User: The target is a reverse transcriptase from the mussel Dreissena polymorpha, possibly just one domain of it.

Target sequence: MSSQVNENSQRCSEAIKRSNYNEQYSRKNNVKILDVQEDHQETIPQLTTKVLNILQDKGIQIQTEQLLAIHRIPNKKGNIRPVILKLKSNNDKTLIMRKRKELKAAGHRLVDDVTALNSALMNRLSLHPSIETTWFFNGSVFALTKNQERIKFDIYDDINNVISDHRTNSRK

Starting minibinder: MKYDVTDENIEEIYFELRDMIKEAYKKGTFEKLLRKLLKDNPGNQDFKNLLFEVVKNIFEGKDDDLMDIINELLDEFQ

Folding the sequences together gives this model.
């Protein structure tokens, strides 16, 4: 009984980790754009034209063929809904991200499209007393400890245990 | 130094570049290092994108002049 419950719990955790990894991978070339004004009864073609014009104003030429998808996502009532751009290539995403400062000055913040589970992990790390900084790169969450150890974390990691294991395996 | 960026080595290269760039910043040789890296890797867009990610991670919001330098160099070495 107890052994079967433990095996099923571990299988569920592994399934969720795999699902989260696959979801984050599918978002790798997405850009989330904040504060794009919504028009009344806005259509997808109208949103596309608006966003591509915002990018073009900053010297970024993206053709509609380079977009796999564009849509708004839910936000708190009364708040402007963010826009997701799904791009065909990492190169297209990088071209956009190189203009992050200029777009922010125009009122549009650009962020990575991070899964809820990875975002929650980053928040846990940022509040942990042994962690100096955390960041997202290449679909994974990384952190720098206050002892300057650079460690990759996953969503069910016990932060203290992972740090301890890293120190045991990283003898000088 | 030439880099062939793959899914298997991208994290290793990322952290190698990060260490090199932090050292060059301390020595005042940031632009010289970036220029050499770009000269050594002509036509390698995956490497250029990775290099940008490294510089952004270290300096975005902290040193706008260094962010301008990497963007200018990336434009120069299309």
């Amino acid at each position: 009984m107890s052994s079967q419950v433990n095996e099923n719990s571990q299988r569920c955790s592994e399934a969720i980790k795999r699902s989260n990894y696959n979801e984050q991978y599918s978002r790798k070339n997405n850009v989330k754009i904040l504060d794009v004004q919504e028009d009344h009864q806005e259509t997808i073609p109208q949103l596309t034209t608006k966003v591509l014009n915002i990018l073009q104003d900053k010297g970024i030429q993206i053709q509609t063929e380079q977009l796999l998808a564009i849509h708004r996502i839910p936000n708190k009532k009364g708040n402007i809904r963010p826009v997701i751009l799904k791009l065909k290539s990492n190169n297209d995403k990088t071209l956009i991200m190189r203009k992050r400062k200029e777009l922010k000055a125009a009122g549009h913040r650009l962020v990575d499209d991070v899964t809820a589970l990875n975002s929650a992990l980053m928040n846990r790390l940022s509040l942990h007393p042994s962690i100096e900084t955390t960041w997202f790169f290449n679909g994974s969450v990384f952190a720098l400890t206050k002892n300057q150890e650079r460690i990759k974390f996953d969503i069910y990691d016990d932060i203290n245990n992972v740090i301890s294991d890293h120190r045991t395996n990283s003898r000088k | 130094m030439k880099y062939d960026v793959t899914d298997e080595n991208i994290e290793e290269i990322y952290f190698e570049l990060r260490d090199m760039i932090k050292e060059a910043y301390k020595k005042g040789t940031f632009e010289k290092l970036l220029r050499k890296l770009l000269k050594d890797n002509p036509g390698n867009q995956d490497f250029k994108n990775l290099l940008f990610e490294v510089v952004k991670n270290i300096f975005e919001g902290k040193d706008d002049d260094l962010m301008d330098i990497i963007n200018e160099l990336l434009d120069e070495f299309q």

What is the site like?

Advisor: It spans a helical stretch rich in basic residues and strands bearing aromatic side chains. All structures and outcomes here are computed, with no affinity measurements behind them.

User: Take the binder's phenylalanine 15 to tryptophan, glutamine 45 to aspartate, aspartate 64 to glutamate and asparagine 71 to glutamine. On the target, Phe15 touches Trp135, Phe142 and Arg150, while the others contact Asn91, Lys101 and Arg98, respectively.

Advisor: Predicted binding is greatly reduced, with no reliable pose. Tryptophan may crowd its neighbours, but no replacement is isolated. The start remains the running best.

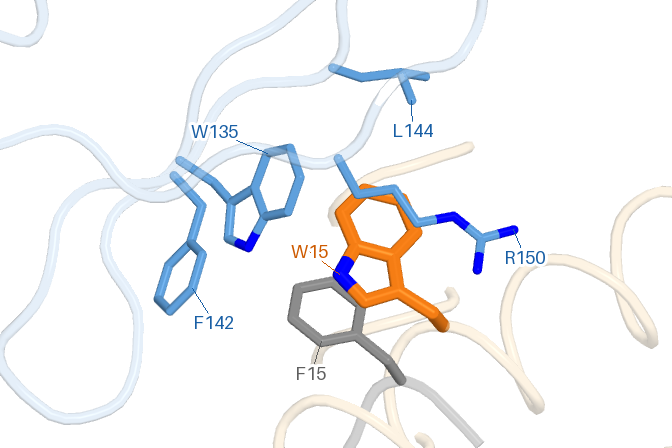
Phenylalanine 15 to tryptophan near Trp135, Phe142 and Arg150, with the old side chain gray, the new orange and target residues blue. These views use one predicted model apiece and draw its polar contacts as dashes; the text goes by what most predictions agree on, which may be fewer bonds.

User: What about glutamate 11 to methionine, phenylalanine 52 to leucine, aspartate 68 to tyrosine and leucine 74 to alanine? Glu11 contacts the target's Phe142 and Lys152, Phe52 its Thr94, Met97 and Arg98, and Leu74 its Arg98. Asp68 has no steady partner.

Advisor: Predicted affinity decreases sharply, and the placement is uncertain. Removing a charge while shrinking two packing residues may cost too much.

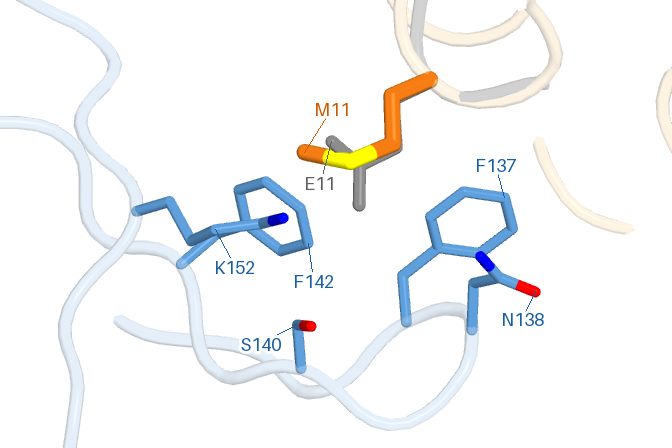
Glutamate 11 to methionine near Phe142 and Lys152, overlaid on the earlier pose.

User: And glutamine 45 to arginine, aspartate 64 to glutamine, aspartate 68 to leucine and leucine 74 to alanine? Asp68 is free; the others touch the target's Asn91, Lys101 and Arg98.

Advisor: This variant is predicted to bind far worse, without a dependable pose. Adding positive charge and removing acids plausibly suits this basic surface poorly.

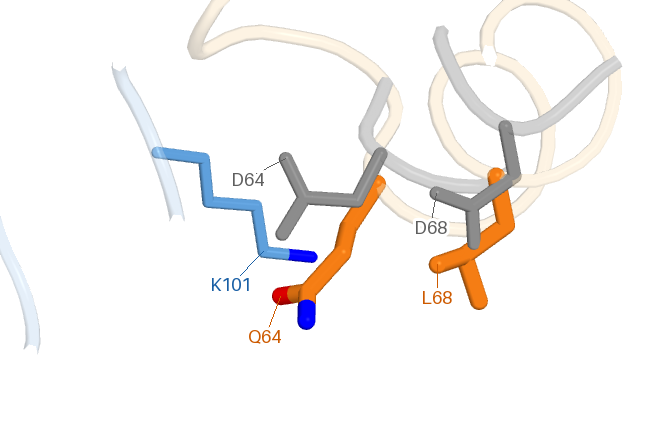
Aspartate 64 to glutamine and aspartate 68 to leucine near Lys101, overlaid on the earlier pose.

User: How about leucine 66 to proline, at a loop position with no steady target contact?

Advisor: The modelled interface improves, making this the running best. Pro66 has no steady contact either, but the binder's Asn71 gains a hydrogen bond to the target's Arg98 backbone and its Lys56 packs against Arg100, while Asp64 loses Lys101. Proline may help by stiffening the loop.

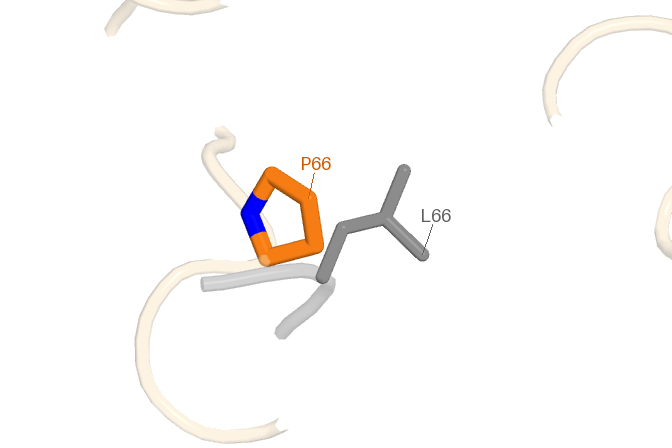
Leucine 66 to proline, with no target residue close enough to draw.

User: Next come arginine 18 to tryptophan and asparagine 49 to aspartate. They currently rest against the target's Trp135 and Thr94, respectively.

Advisor: Predicted affinity increases, and both carry forward. Trp18 packs against the target's Trp135 and Arg150, while Asp49 keeps Thr94 and hydrogen-bonds to Asn91, as the binder's Gln45 stops doing so. The binder's Asp64 regains Lys101. Removing a positive charge near Arg150 may help, though credit cannot be divided.

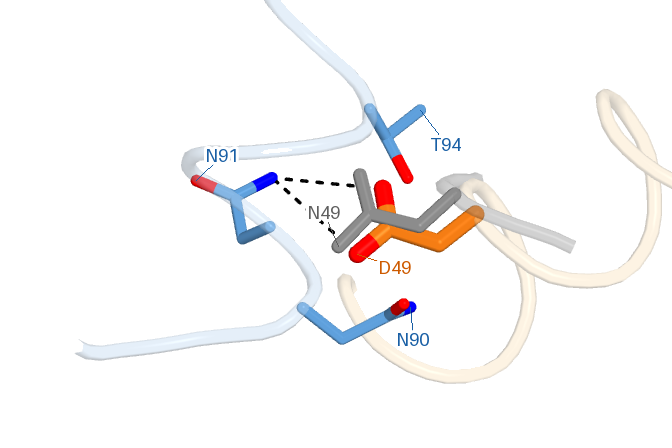
Asparagine 49 to aspartate beside Asn91 and Thr94.

User: What of glutamate 11 to alanine and aspartate 64 to glutamine? They form salt bridges with the target's Lys152 and Lys101.

Advisor: The modelled interface deteriorates badly, leaving no trustworthy pose. Neither new side chain is charged, so losing one or both bridges is a likely cause.

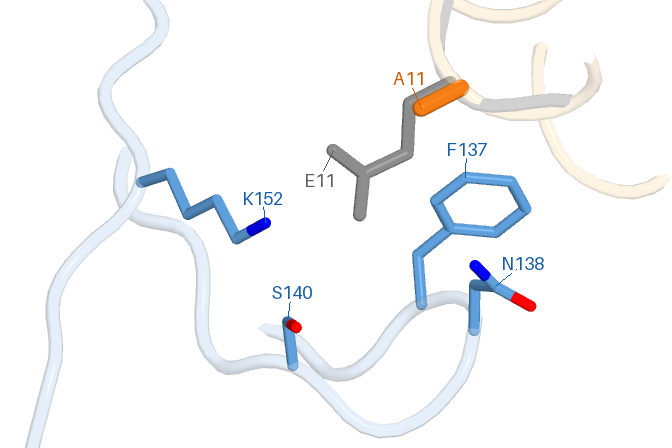
Glutamate 11 to alanine near Lys152, overlaid on the earlier pose.

User: Consider methionine 1 to glutamine, isoleucine 13 to valine, glutamate 53 to alanine and asparagine 57 to aspartate. The first two lack steady contacts; Glu53 touches the target's Phe137, and Asn57 its Trp135.

Advisor: Predicted binding is improved, and all four join the running best. Ala53 and Asp57 keep those partners, and the other two remain free. Alanine may suit the nonpolar Phe137 ring better than an acid, but the contacts don't settle it.

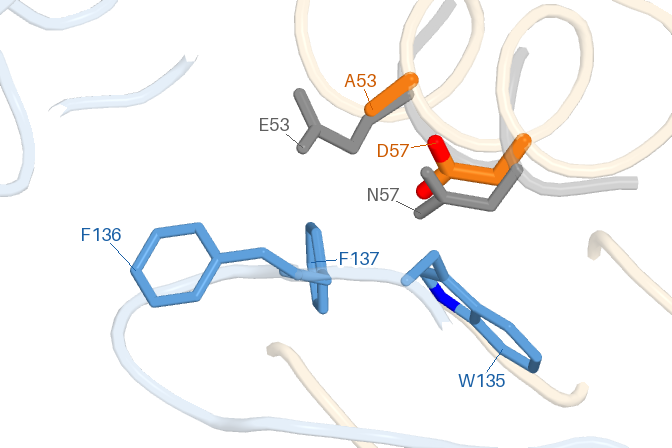
Asparagine 57 to aspartate and glutamate 53 to alanine beside Trp135 and Phe137.

User: And aspartate 7 to glutamate, tyrosine 14 to lysine, aspartate 19 to asparagine and leucine 50 to phenylalanine? Asp7 grazes the target's Tyr25, Tyr14 hydrogen-bonds to Trp135, and Asp19 pairs with Arg150. Tyr14 and Leu50 both touch Phe137.

Advisor: Predicted affinity decreases steeply, and no convincing pose emerges. Giving up both a ring and a salt bridge could explain it.

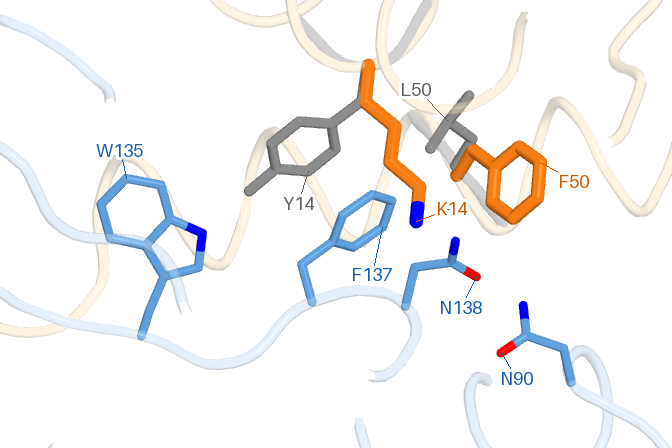
Tyrosine 14 to lysine and leucine 50 to phenylalanine near Trp135 and Phe137, overlaid on the earlier pose.

User: What does leucine 74 to aspartate do alone? The leucine lies against the target's Arg98.

Advisor: It is predicted to bind much worse. Asp74 forms a salt bridge with Arg98, but the pose shifts, and the binder's Gln45 and Asp49 lose the target's Asn91. Leucine's fit against the arginine seems to matter more than an extra charge pair.

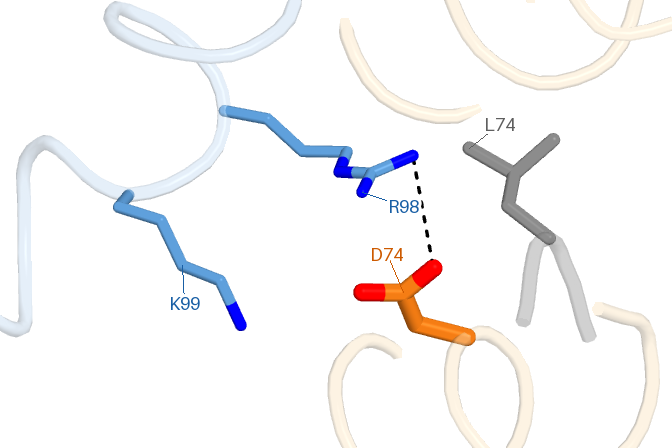
Leucine 74 to aspartate beside Arg98 and Lys99.

User: Take tyrosine 14 to phenylalanine, aspartate 49 to serine, aspartate 57 to glutamate and leucine 74 to valine. In order, they touch the target's Trp135 and Phe137, Asn91 and Thr94, Trp135, and Arg98.

Advisor: Predicted binding is strongly reduced. All keep their partners, but Phe14 cannot hydrogen-bond to Trp135. The binder's Phe52 loses Met97 and its Asp64 loses Lys101, despite gains at the target's Leu144 and Gln148. Smaller side chains at 49 and 74 may loosen the fit.

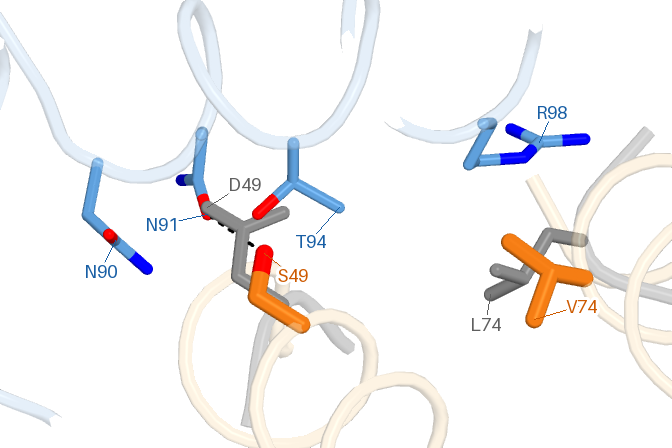
Aspartate 49 to serine and leucine 74 to valine near Asn91, Thr94 and Arg98.

User: How about glutamate 11 to aspartate with leucine 50 to phenylalanine? Glu11 touches the target's Phe142 and pairs with Lys152; Leu50 meets Phe137.

Advisor: The modelled interface deteriorates markedly. Asp11 keeps the salt bridge but misses Phe142, and Phe50 still touches Phe137. Lost reach or added bulk could be responsible.

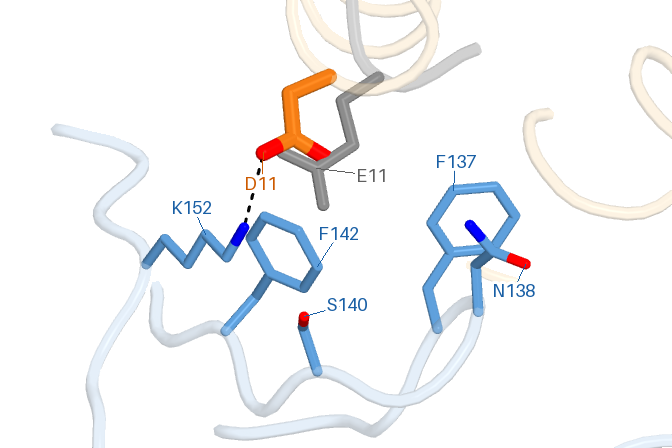
Glutamate 11 to aspartate near Phe142 and Lys152.

User: And leucine 50 to methionine with leucine 74 to tyrosine, where the leucines contact the target's Phe137 and Arg98?

Advisor: Predicted affinity decreases. Both contacts persist, and Tyr74 adds Thr94 and a hydrogen bond to Asn91, but the binder's Ala53 loses Phe137. The new shapes may disturb packing around that ring.

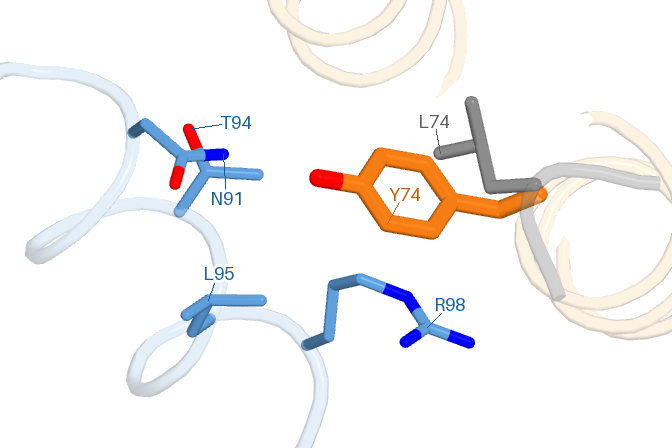
Leucine 74 to tyrosine near Asn91, Thr94 and Arg98.

User: Consider tyrosine 14 to isoleucine, phenylalanine 15 to tryptophan, tryptophan 18 to glutamate and aspartate 49 to asparagine. The aromatics cover the target's Trp135, Phe137, Phe142 and Arg150; Asp49 meets Asn91 and Thr94.

Advisor: This variant is predicted to bind far worse, with no credible pose. Reshaping all three aromatics probably disrupts their packing against the strands.

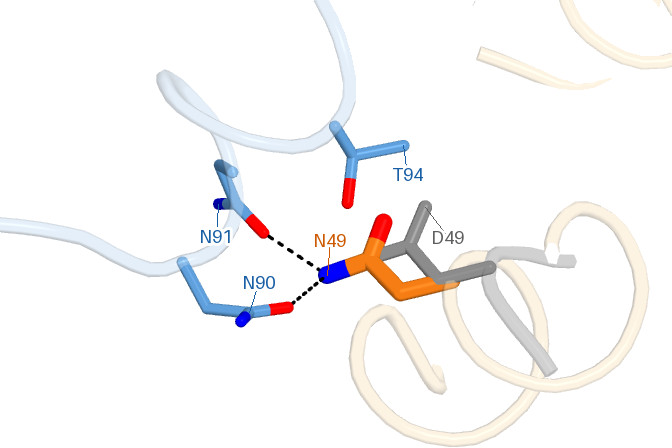
Aspartate 49 to asparagine near Asn91 and Thr94.

User: What about aspartate 19 to alanine alone? Asp19 forms a salt bridge with the target's Arg150.

Advisor: Predicted binding is reduced. Ala19 only brushes Arg150, suggesting that the charge pair contributes.

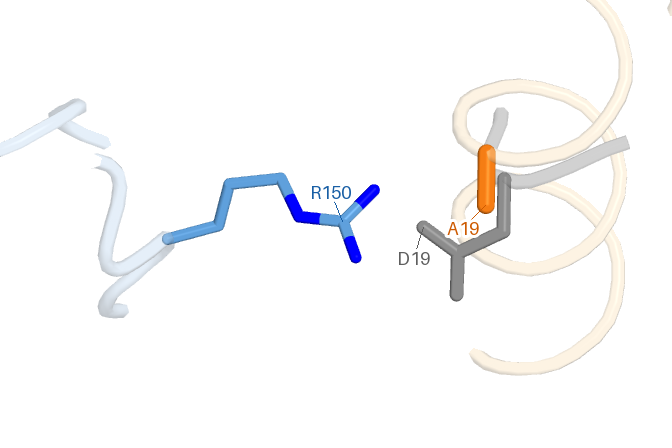
Aspartate 19 to alanine beside Arg150.

User: And phenylalanine 15 to leucine, phenylalanine 52 to isoleucine, glutamate 60 to threonine and leucine 74 to arginine? Phe15 touches the target's Phe142 and Arg150, Phe52 its Thr94, Met97 and Arg98, Glu60 its Arg100, and Leu74 its Arg98.

Advisor: The modelled interface deteriorates severely, and the pose is unresolved. Losing two rings may weaken packing, and Arg74 could repel the target's Arg98.

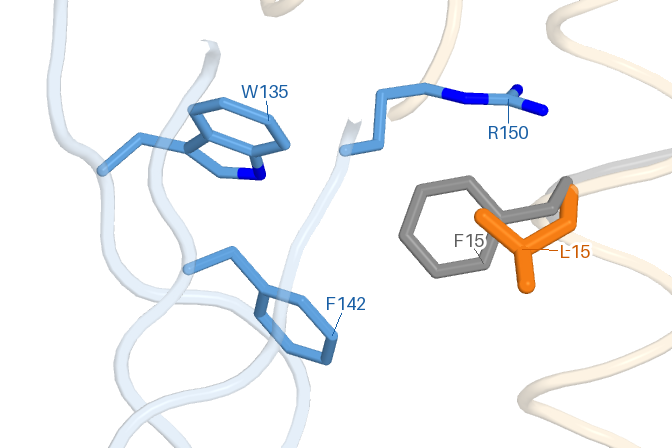
Phenylalanine 15 to leucine near Phe142 and Arg150, overlaid on the earlier pose.

User: Take tyrosine 14 to histidine and glutamate 60 to valine. Tyr14 hydrogen-bonds to the target's Trp135 and touches Phe137; Glu60 pairs with Arg100.

Advisor: Predicted affinity increases, and both are kept. His14 retains Phe137, while Val60 trades the salt bridge for packing on Thr133. The binder's Asp57 now hydrogen-bonds to Trp135, its Trp18 reaches Leu144 and its Lys22 bonds to Gln148, though Asp64 loses Lys101. Broader contact with the strands may outweigh the losses.

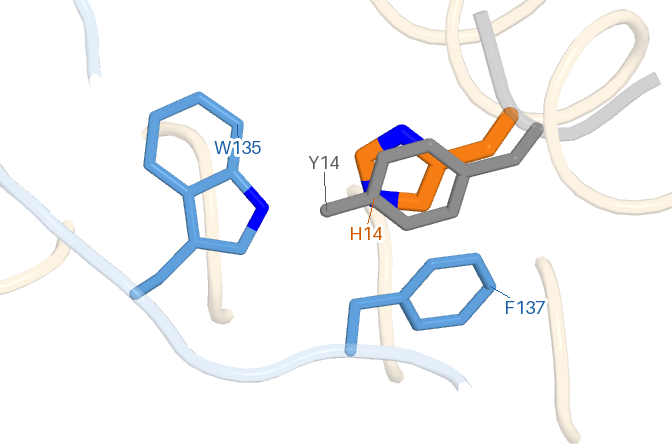
Tyrosine 14 to histidine beside Trp135 and Phe137.

User: Which design comes out best overall?

Advisor: That variant, which is predicted to bind far better than the start, with a confidently modelled interface.

Final sequence: QKYDVTDENIEEVHFELWDMIKEAYKKGTFEKLLRKLLKDNPGNQDFKDLLFAVVKDIFVGKDDDPMDIINELLDEFQ

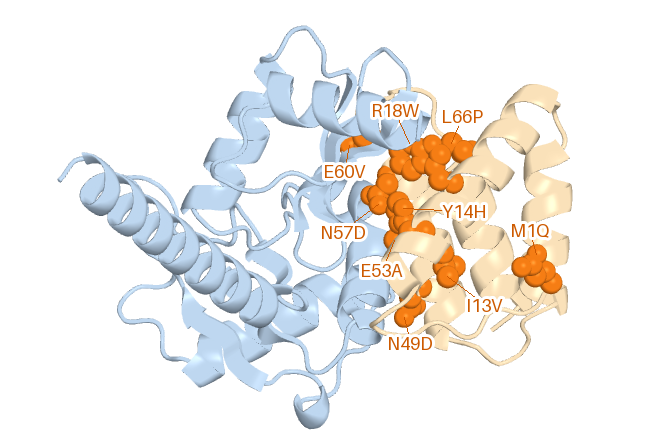
The final complex, with the target pale blue, the binder pale orange and side chains differing from the start as orange spheres.

User: What does this target want from a binder?

Advisor: The predictions favor rings at binder positions 14, 15 and 18 against the target's Trp135, Phe137, Phe142 and Arg150, with Leu50 and a small Ala53 beside Phe137. Against the target's helical stretch they favor Phe52 and Leu74, plus Asn71 hydrogen-bonding to Arg98.

Around this packing, the binder's Glu11, Asp19 and Asp75 pair with the target's Lys152, Arg150 and Arg98, and its Asp49 and Asp57 hydrogen-bond to Asn91 and Trp135. Its loop does well with Val60 and Pro66.

The predictions argue against neutralizing position 19 or putting aspartate at 74. Changes at 11, 15, 50 and 52 also accompany poorer predicted binding, though only in combinations. An added salt bridge need not help if it displaces a well-fitted nonpolar side chain.